The target was a SnoaL-like domain-containing protein from Actinomycetes.

Target sequence: MSPTQTPERVELGKFFEVSARQFKAGDIAPEMFSTAIDAEWHRMLGSAEYVDFSSRHAGQVFGHETDYGTGKISWIRTYEEMFGRLPDIWFTDADGAVDRQSADRYRETGEVWAEWSCSPLPGDPESAPEQRRVATP

Starting minibinder: QSERARRRFYARNQFLRIRGDYGGLSPEEIERLVDEAERETAGLSHEELKAWFRELERRVREAAAQ

Co-folded model of the target and the binder:
Amino acid sequence: MSPTQTPERVELGKFFEVSARQFKAGDIAPEMFSTAIDAEWHRMLGSAEYVDFSSRHAGQVFGHETDYGTGKISWIRTYEEMFGRLPDIWFTDADGAVDRQSADRYRETGEVWAEWSCSPLPGDPESAPEQRRVATP
Amino acid sequence: QSERARRRFYARNQFLRIRGDYGGLSPEEIERLVDEAERETAGLSHEELKAWFRELERRVREAAAQ
Repeated sequence: MSPTQTPERVELGKFFEVSARQFKAGDIAPEMFSTAIDAEWHRMLGSAEYVDFSSRHAGQVFGHETDYGTGKISWIRTYEEMFGRLPDIWFTDADGAVDRQSADRYRETGEVWAEWSCSPLPGDPESAPEQRRVATP
Repeated sequence: QSERARRRFYARNQFLRIRGDYGGLSPEEIERLVDEAERETAGLSHEELKAWFRELERRVREAAAQ
């Protein structure tokens, strides 16, 4: 049985909702910069609950794209408009300790600067409506 | 089959980031650049594709700093 809602799972859901809004607006794919929340994402990808989870939060089934980079995180304003300030879990390292410098910088500046490794892939191309462009080698 | 769509989405996302950082680039220009990038990166591994875009952004940054 799936565990009760963890902070990571709650925030992954919000991340999917932000991602859906960004994709609808034609905006950049949100950068997943939290290793803790990304670990929950990876766990769910391999589970029977993922399709329902993604559909409930995003209205579609997101893919998981490897997308490495570093810089200003592009979706913070969207998240804040929908949910308020990012909680400290977004700044938690692999050991569960909060990176206080990063969290404090966010609270002081309103911006997040981070490395990221993953982003959502919008609307599975295989499930897209007919008349999508035919893929070619 | 979805690999092509993933690569094109990755490319589009990079041009959107460039637009956000440096300005310019209409939606039509971005689609043209995605088509060009797809041709230029045909056969590259994922890591090579990322390196290709890292170098492109570097050139754009240098041009913008002119």

All structures and binding effects were computed, not measured.

The first candidate combined Arg4Trp and Asn13Glu in the binder's first helix. Arg4 had no lasting contact, while Asn13 lay against target Ala29 and hydrogen-bonded to its backbone. Predicted affinity was far lower than at the start, and no reliable pose emerged. Glutamate may have failed to replace the amide as a hydrogen-bond donor, though neither edit was tested alone.

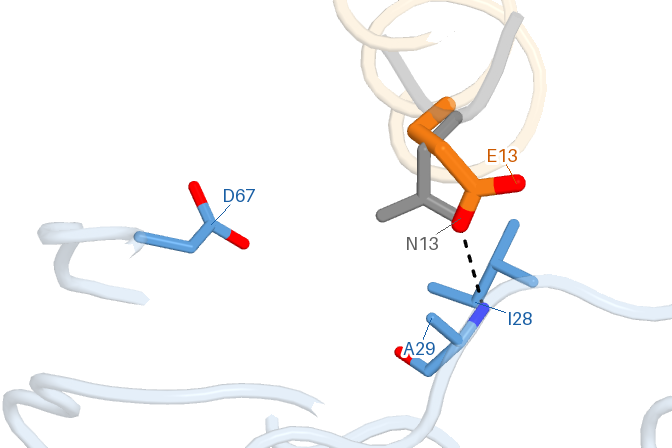
Asn13Glu with target Ile28, Ala29 and Asp67, showing the old side chain in gray, the new in orange and the target in blue. Only one of the repeated predictions is pictured each time, with dashes for its possible hydrogen bonds; the text goes by what most predictions agree on, which may be fewer bonds.

Arg17His and Lys50Asn came next. Binder Arg17 rested on target Ile28 and Trp116 and formed a salt bridge with Glu31; binder Lys50, in the third helix, grazed target Thr66. The pair ranked far worse and could not be placed with confidence. Histidine, shorter and mostly neutral, probably lacked arginine's reach and charge.

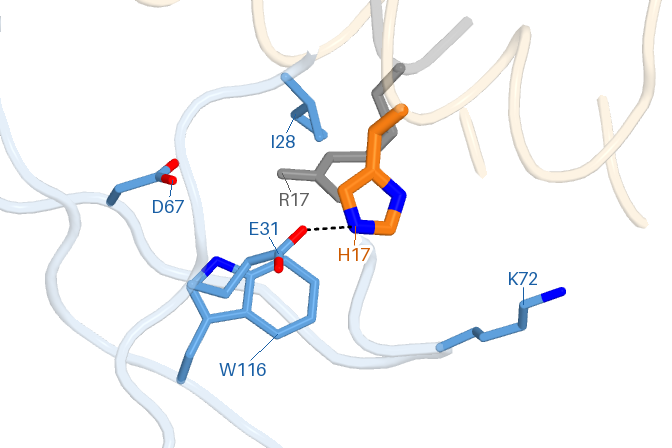
Arg17His with target Ile28, Glu31 and Trp116.

Phe9Asp, Gln14Arg and Lys50Trp replaced a ring nestled among target Phe23, Ala29, Leu121 and Pro122, and two side chains that brushed target Asp67 and Thr66, respectively. The set was computed to be highly unfavorable, leaving the pose uncertain. Putting a charge into that nonpolar patch was a likely cost.

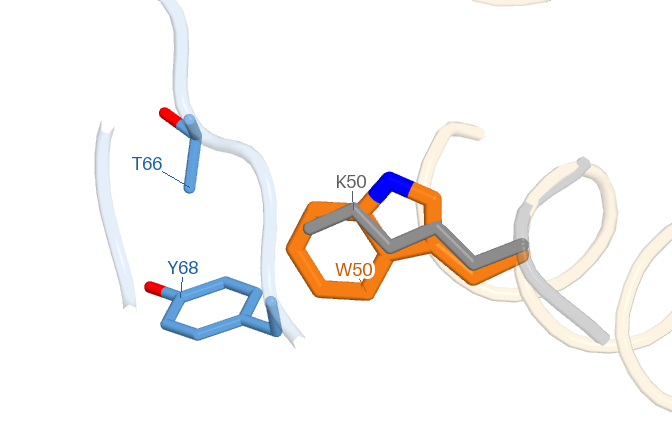
Lys50Trp, overlaid on the earlier pose, with target Thr66 and Tyr68.

Glu40Ala altered a second-helix residue with no stable target contact, and His46Tyr a third-helix residue that just reached target Glu65. This candidate ranked better and became the current lead. Tyr46 lay against Glu65 and hydrogen-bonded to it, while binder Ala5 and Phe9 gained contacts with target Glu126 and Pro125, respectively. The longer phenol may have reached the carboxylate more easily, although Glu40Ala could also have contributed.

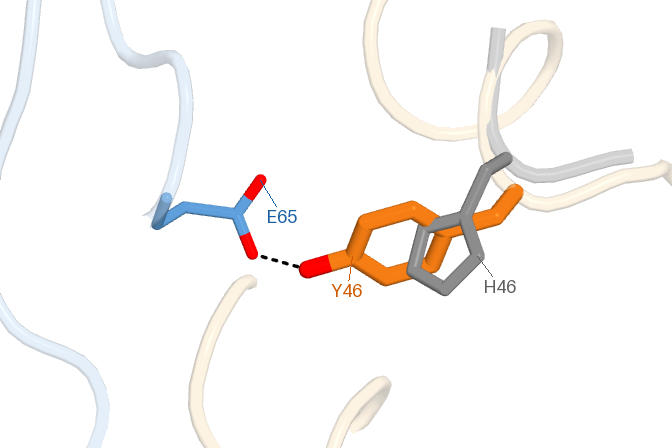
His46Tyr with target Glu65, the old binder overlaid on the new pose.

Ala5His, Gln14Tyr and Lys50Leu followed. In the current lead, Ala5 touched target Glu126, Gln14 skimmed target Asp67, and Lys50 engaged target Glu65 by a salt bridge and the Thr66 backbone by a hydrogen bond. Predicted affinity was lower. In a shifted pose, His5 met the target from Leu121 to Asp124, but Tyr14 and Leu50 found no partners and binder Tyr46 lost its hydrogen bond. The polar losses plausibly outweighed the new packing.

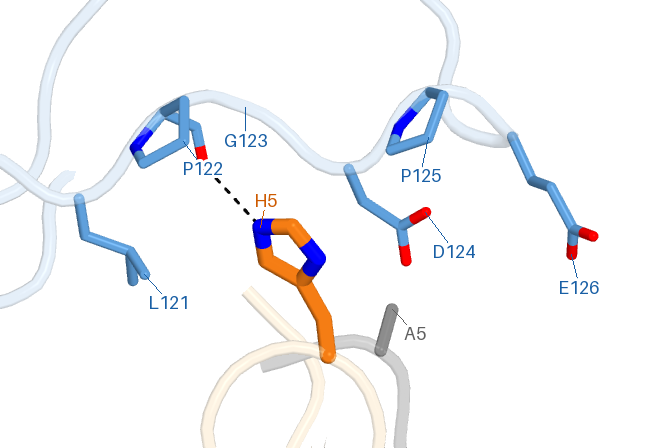
Ala5His with the target stretch from Leu121 to Glu126.

Pro27Asp, Tyr46His and Lys50Gln changed one noncontacting residue and both third-helix partners of target Glu65. The ranking was essentially unchanged, and the current lead stayed. His46 hydrogen-bonded to target Glu65 and the Thr66 backbone, while Gln50 touched target Thr66 and bonded to the Tyr68 backbone. One polar network apparently substituted for another.

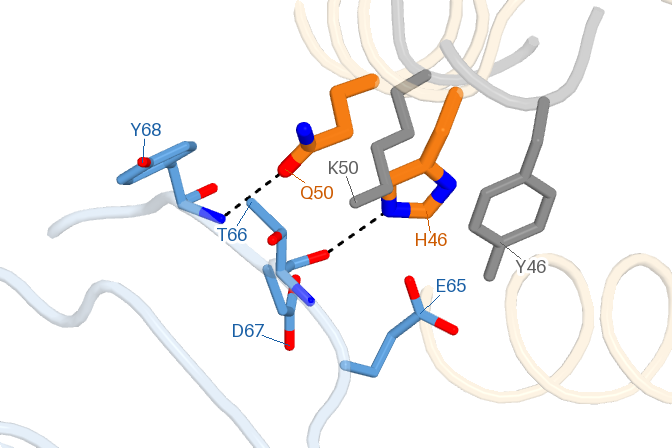
Lys50Gln and Tyr46His with target Glu65, Thr66 and Tyr68.

Arg17His returned alongside Tyr46Ile, replacing the arginine that spanned target Ile28, Glu31 and Trp116 and the tyrosine bonded to target Glu65. Predicted affinity was much lower, with no dependable pose. Isoleucine offered no side-chain hydrogen bond, and a second setback involving His17 cast suspicion on that shared edit.

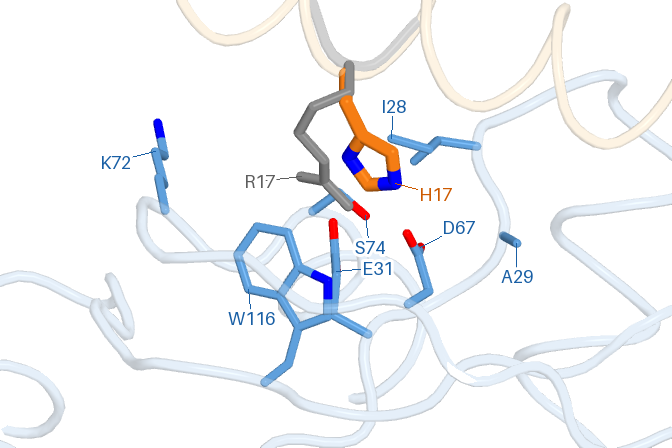
Arg17His, overlaid on the earlier pose, with target Ile28, Glu31 and Trp116.

Another candidate carried Leu16Ser, Arg17Tyr and Glu28Ala. Binder Leu16 and Arg17 both leaned on target Ile28, whereas binder Glu28 had no regular partner. It ranked far worse and yielded no trustworthy complex. Weaker packing on Ile28 and removal of the charge facing target Glu31 may both have mattered.

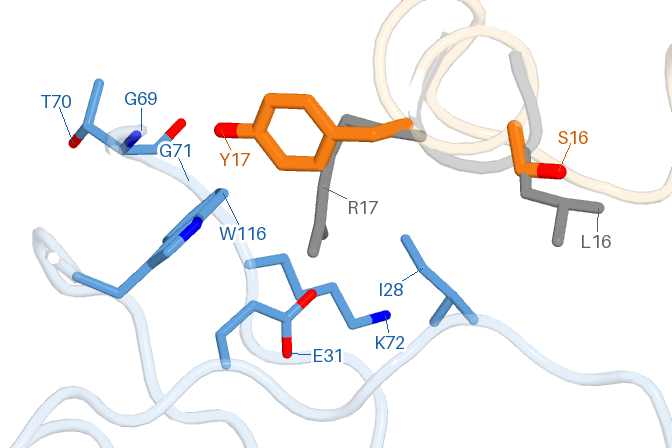
Arg17Tyr and Leu16Ser, overlaid on the earlier pose, with target Ile28, Glu31 and Trp116.

Leu16Glu and Glu28Asp again changed the leucine on target Ile28 and the noncontacting glutamate. These edits were computed to be unfavorable. The pose moved, Glu16 scarcely reached Ile28, and binder Arg17 stopped packing against target Glu31. A carboxylate was presumably a poorer neighbor than leucine for the nonpolar isoleucine.

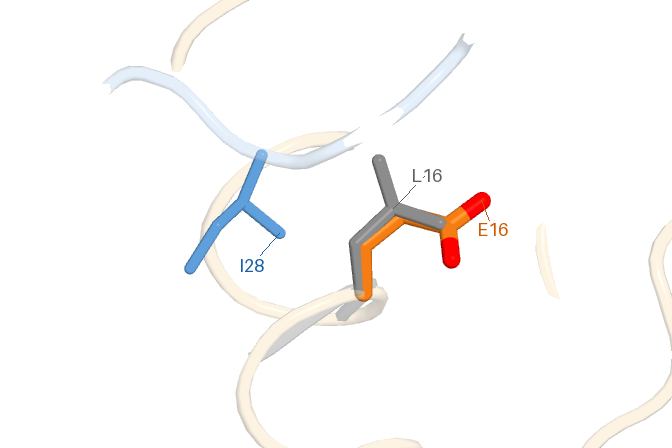
Leu16Glu with target Ile28, the old binder overlaid on the new pose.

Phe9Met, Asn13Tyr and Arg17Leu together altered the binder's contacts with the target's Phe23 patch, Ala29 backbone and Glu31 carboxylate. Predicted affinity was far lower. Without a credible pose, the loss could not be divided among the missing ring, amide and charge.

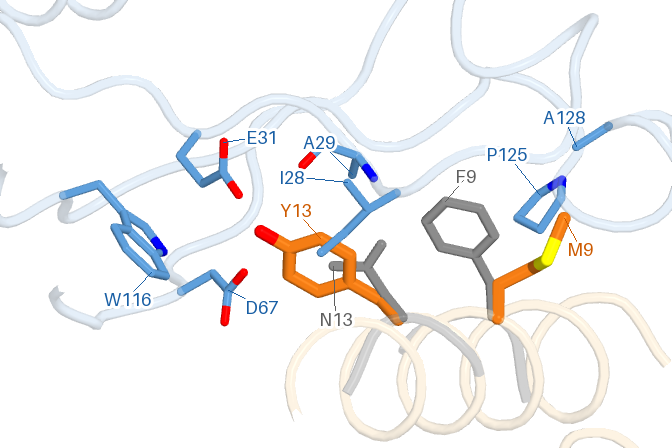
Phe9Met and Asn13Tyr, overlaid on the earlier pose, with target Ile28, Ala29 and Pro125.

Arg6Met and Arg17Val exchanged two arginines, the first salt-bridged to target Glu65 and resting on Leu121, the second paired with target Glu31. The result ranked far worse, and its placement was unresolved. Neither replacement could form a salt bridge, suggesting that this acidic surface needed positive partners.

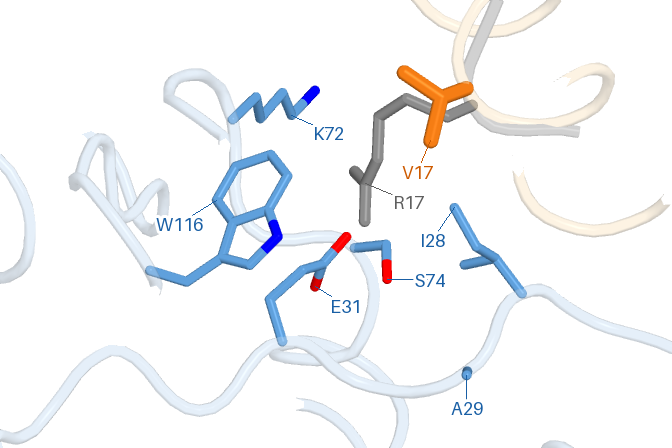
Arg17Val, overlaid on the earlier pose, with target Ile28, Glu31 and Trp116.

Arg8Gln, Phe9Gly and Tyr46Gln removed a noncontacting arginine, the ring on the target's nonpolar patch and the phenol on target Glu65. The combination was computed to be strongly unfavorable and gave no convincing pose. Glycine probably left the patch uncovered and may also have loosened the helix.

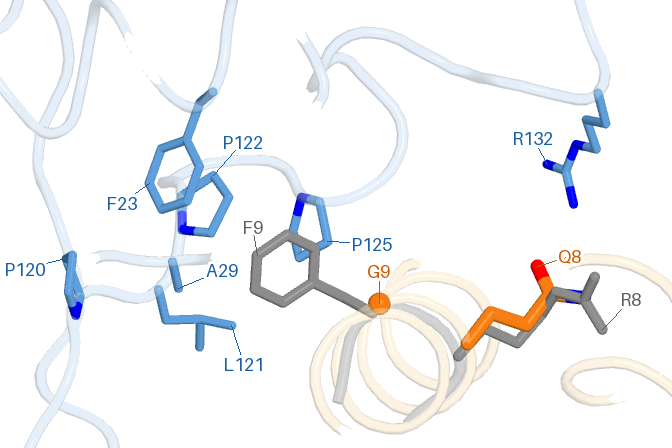
Phe9Gly and Arg8Gln, overlaid on the earlier pose, with target Phe23, Leu121 and Pro122.

Arg4Gln, Ala5Glu and Phe9Met were then combined. Arg4 had no steady partner, Ala5 adjoined target Glu126, and Phe9 covered the nonpolar patch. Predicted affinity was much lower, and the binding geometry was uncertain. Glu5 may have been repelled by Glu126, and flexible methionine may have fitted less well than a flat ring.

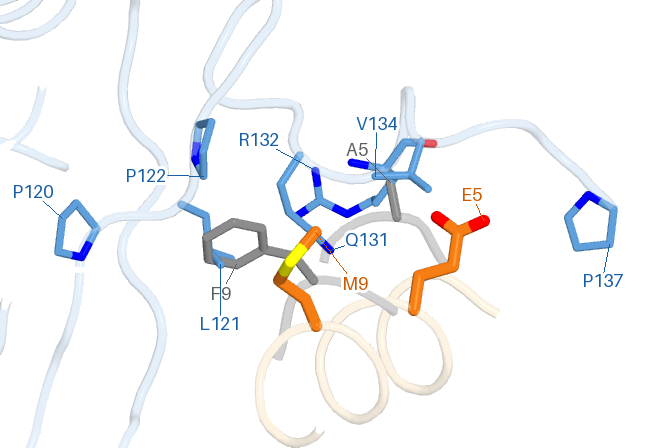
Phe9Met and Ala5Glu with target Pro120, Leu121, Pro122 and Arg132.

Leu49Phe and Arg54Ser changed two third-helix residues without lasting target contacts. The pair was computed to be favorable and joined the current lead. Neither new side chain engaged the target, and binder Arg17 lost its packing against target Glu31, so the contacts did not explain the gain.

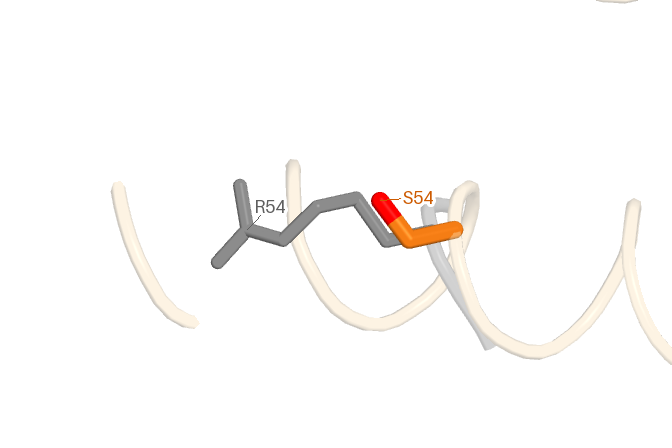
Arg54Ser, with no target residue near enough to be drawn.

Tyr10Arg replaced a ring lying across target Glu65 and Asp67, while Glu31Val altered a noncontacting binder residue. This candidate ranked worse. Arg10 formed salt bridges with both acids and Val31 touched target Gln131, among other new contacts, but binder Lys50 lost its bonds to target Glu65 and Thr66. Arginine may have displaced an existing partner while giving up useful aromatic packing.

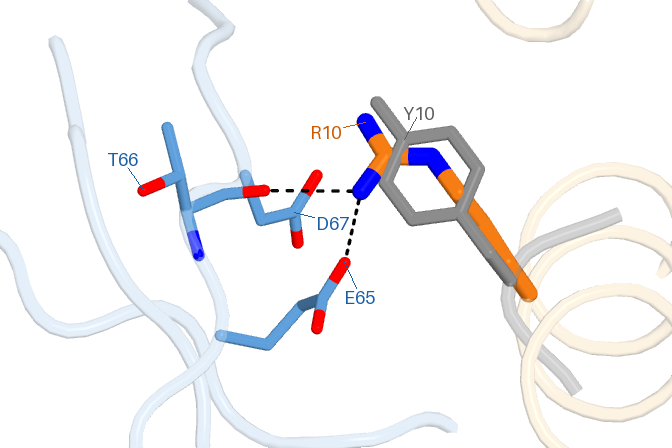
Tyr10Arg with target Glu65, Thr66 and Asp67.

Gln14Lys, Gly20Met and Glu57Ile came together. Of the old residues, only Gln14 engaged the target, by then through a hydrogen bond to Asp67. Predicted affinity was higher, and all three edits entered the current lead. Lys14 formed a salt bridge with Asp67, Met20 settled against target Ser74, and binder Arg17 traded a salt bridge with Asp67 for a hydrogen bond to the backbone of target Lys72. Both charge pairing and the longer contact surface may have helped.

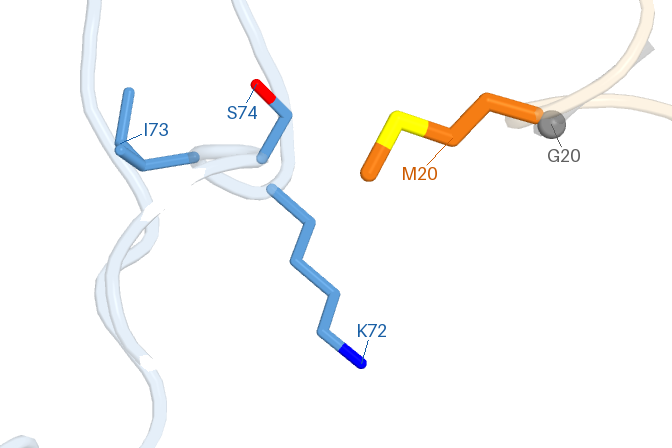
Gly20Met with target Lys72, Ile73 and Ser74.

Lys14Asn and Phe53Val replaced the lysine paired with target Asp67 and a third-helix ring with no sustained target contact. The candidate ranked far worse. Neither new residue engaged the target, and binder Arg17 lost its bond to target Lys72. The missing salt bridge was a likely cause, though the smaller valine might also have weakened the binder's fold.

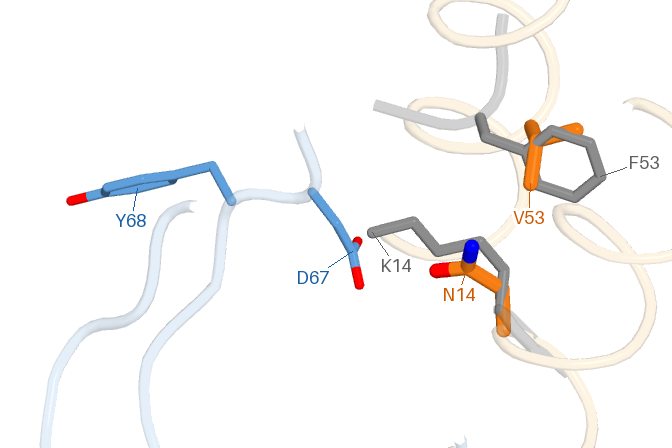
Lys14Asn and Phe53Val with target Asp67 and Tyr68.

Tyr10Phe and Lys14His altered the ring on target Glu65 and Asp67 and the same lysine. Predicted affinity stayed about level, and the current lead was kept. Phe10 preserved the packing and His14 hydrogen-bonded to Asp67, although binder Leu16 slipped off target Ile28. The hydroxyl thus seemed dispensable, and a hydrogen bond to Asp67 adequate in this pairing.

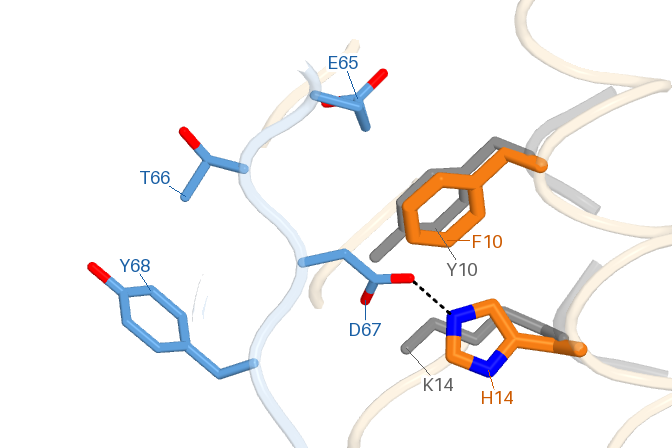
Tyr10Phe and Lys14His with target Glu65 and Asp67.

Ala5Val and Glu31Lys changed binder residues that, respectively, rested on target Glu126 and grazed target Arg133. The edits were computed to be roughly neutral and were not retained. Val5 lay against target Pro125, Lys31 had no stable partner, and binder Arg12 gained a hydrogen bond to the backbone of target Gly26. These peripheral exchanges apparently balanced out.

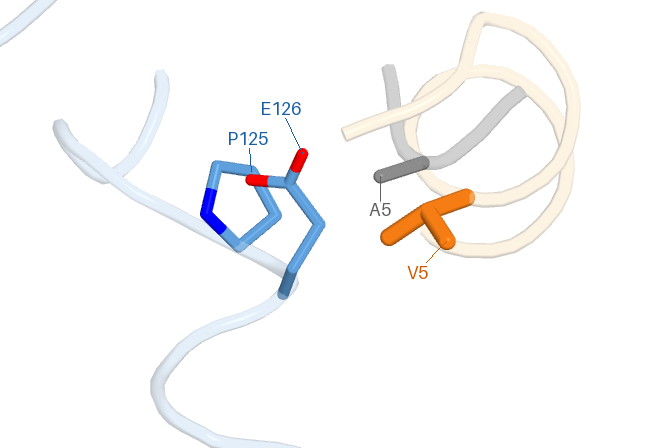
Ala5Val with target Pro125 and Glu126.

The best design overall carried Gln14Lys, Gly20Met, Glu40Ala, His46Tyr, Leu49Phe, Arg54Ser and Glu57Ile. It ranked far better than the starting binder, and its interface was predicted with confidence.

Final sequence: QSERARRRFYARNKFLRIRMDYGGLSPEEIERLVDEAERATAGLSYEEFKAWFSELIRRVREAAAQ

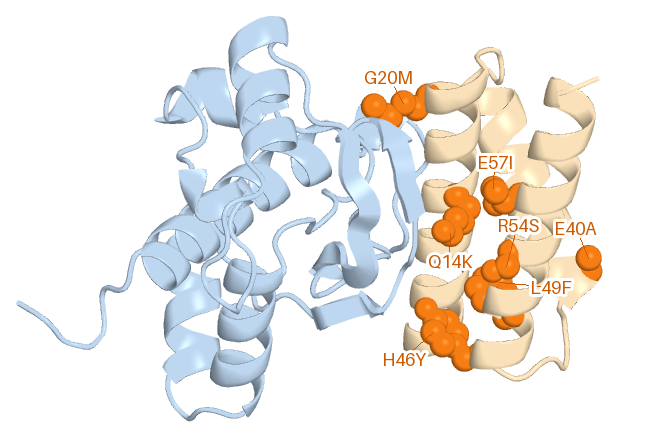
The final complex, with the target pale blue, the binder pale orange and side chains differing from the start as orange spheres.

Against this target, the predictions favored a first helix that combined nonpolar packing with positive charge. Binder Phe9 covered target Phe23, Ala29, Leu121, Pro122 and Pro125; binder Leu16 met target Ile28; and the amide of binder Asn13 bonded to the target's Ala29 backbone. Binder Arg6, Lys14 and Arg17 paired with target Glu65, Asp67 and Glu31, respectively, with histidine tolerated at 14. The better designs also had an aromatic ring at binder position 10, a small nonpolar residue at 5, methionine at 20, and hydrogen-bonding side chains at 46 and 50 facing target Glu65 and Thr66.

The predictions disfavored replacing binder Phe9 or Arg17, placing acids at binder positions 5, 9, 13 or 16, and adding salt bridges at the expense of existing ones. Because every candidate carried several edits, each of these positional preferences remained an inference.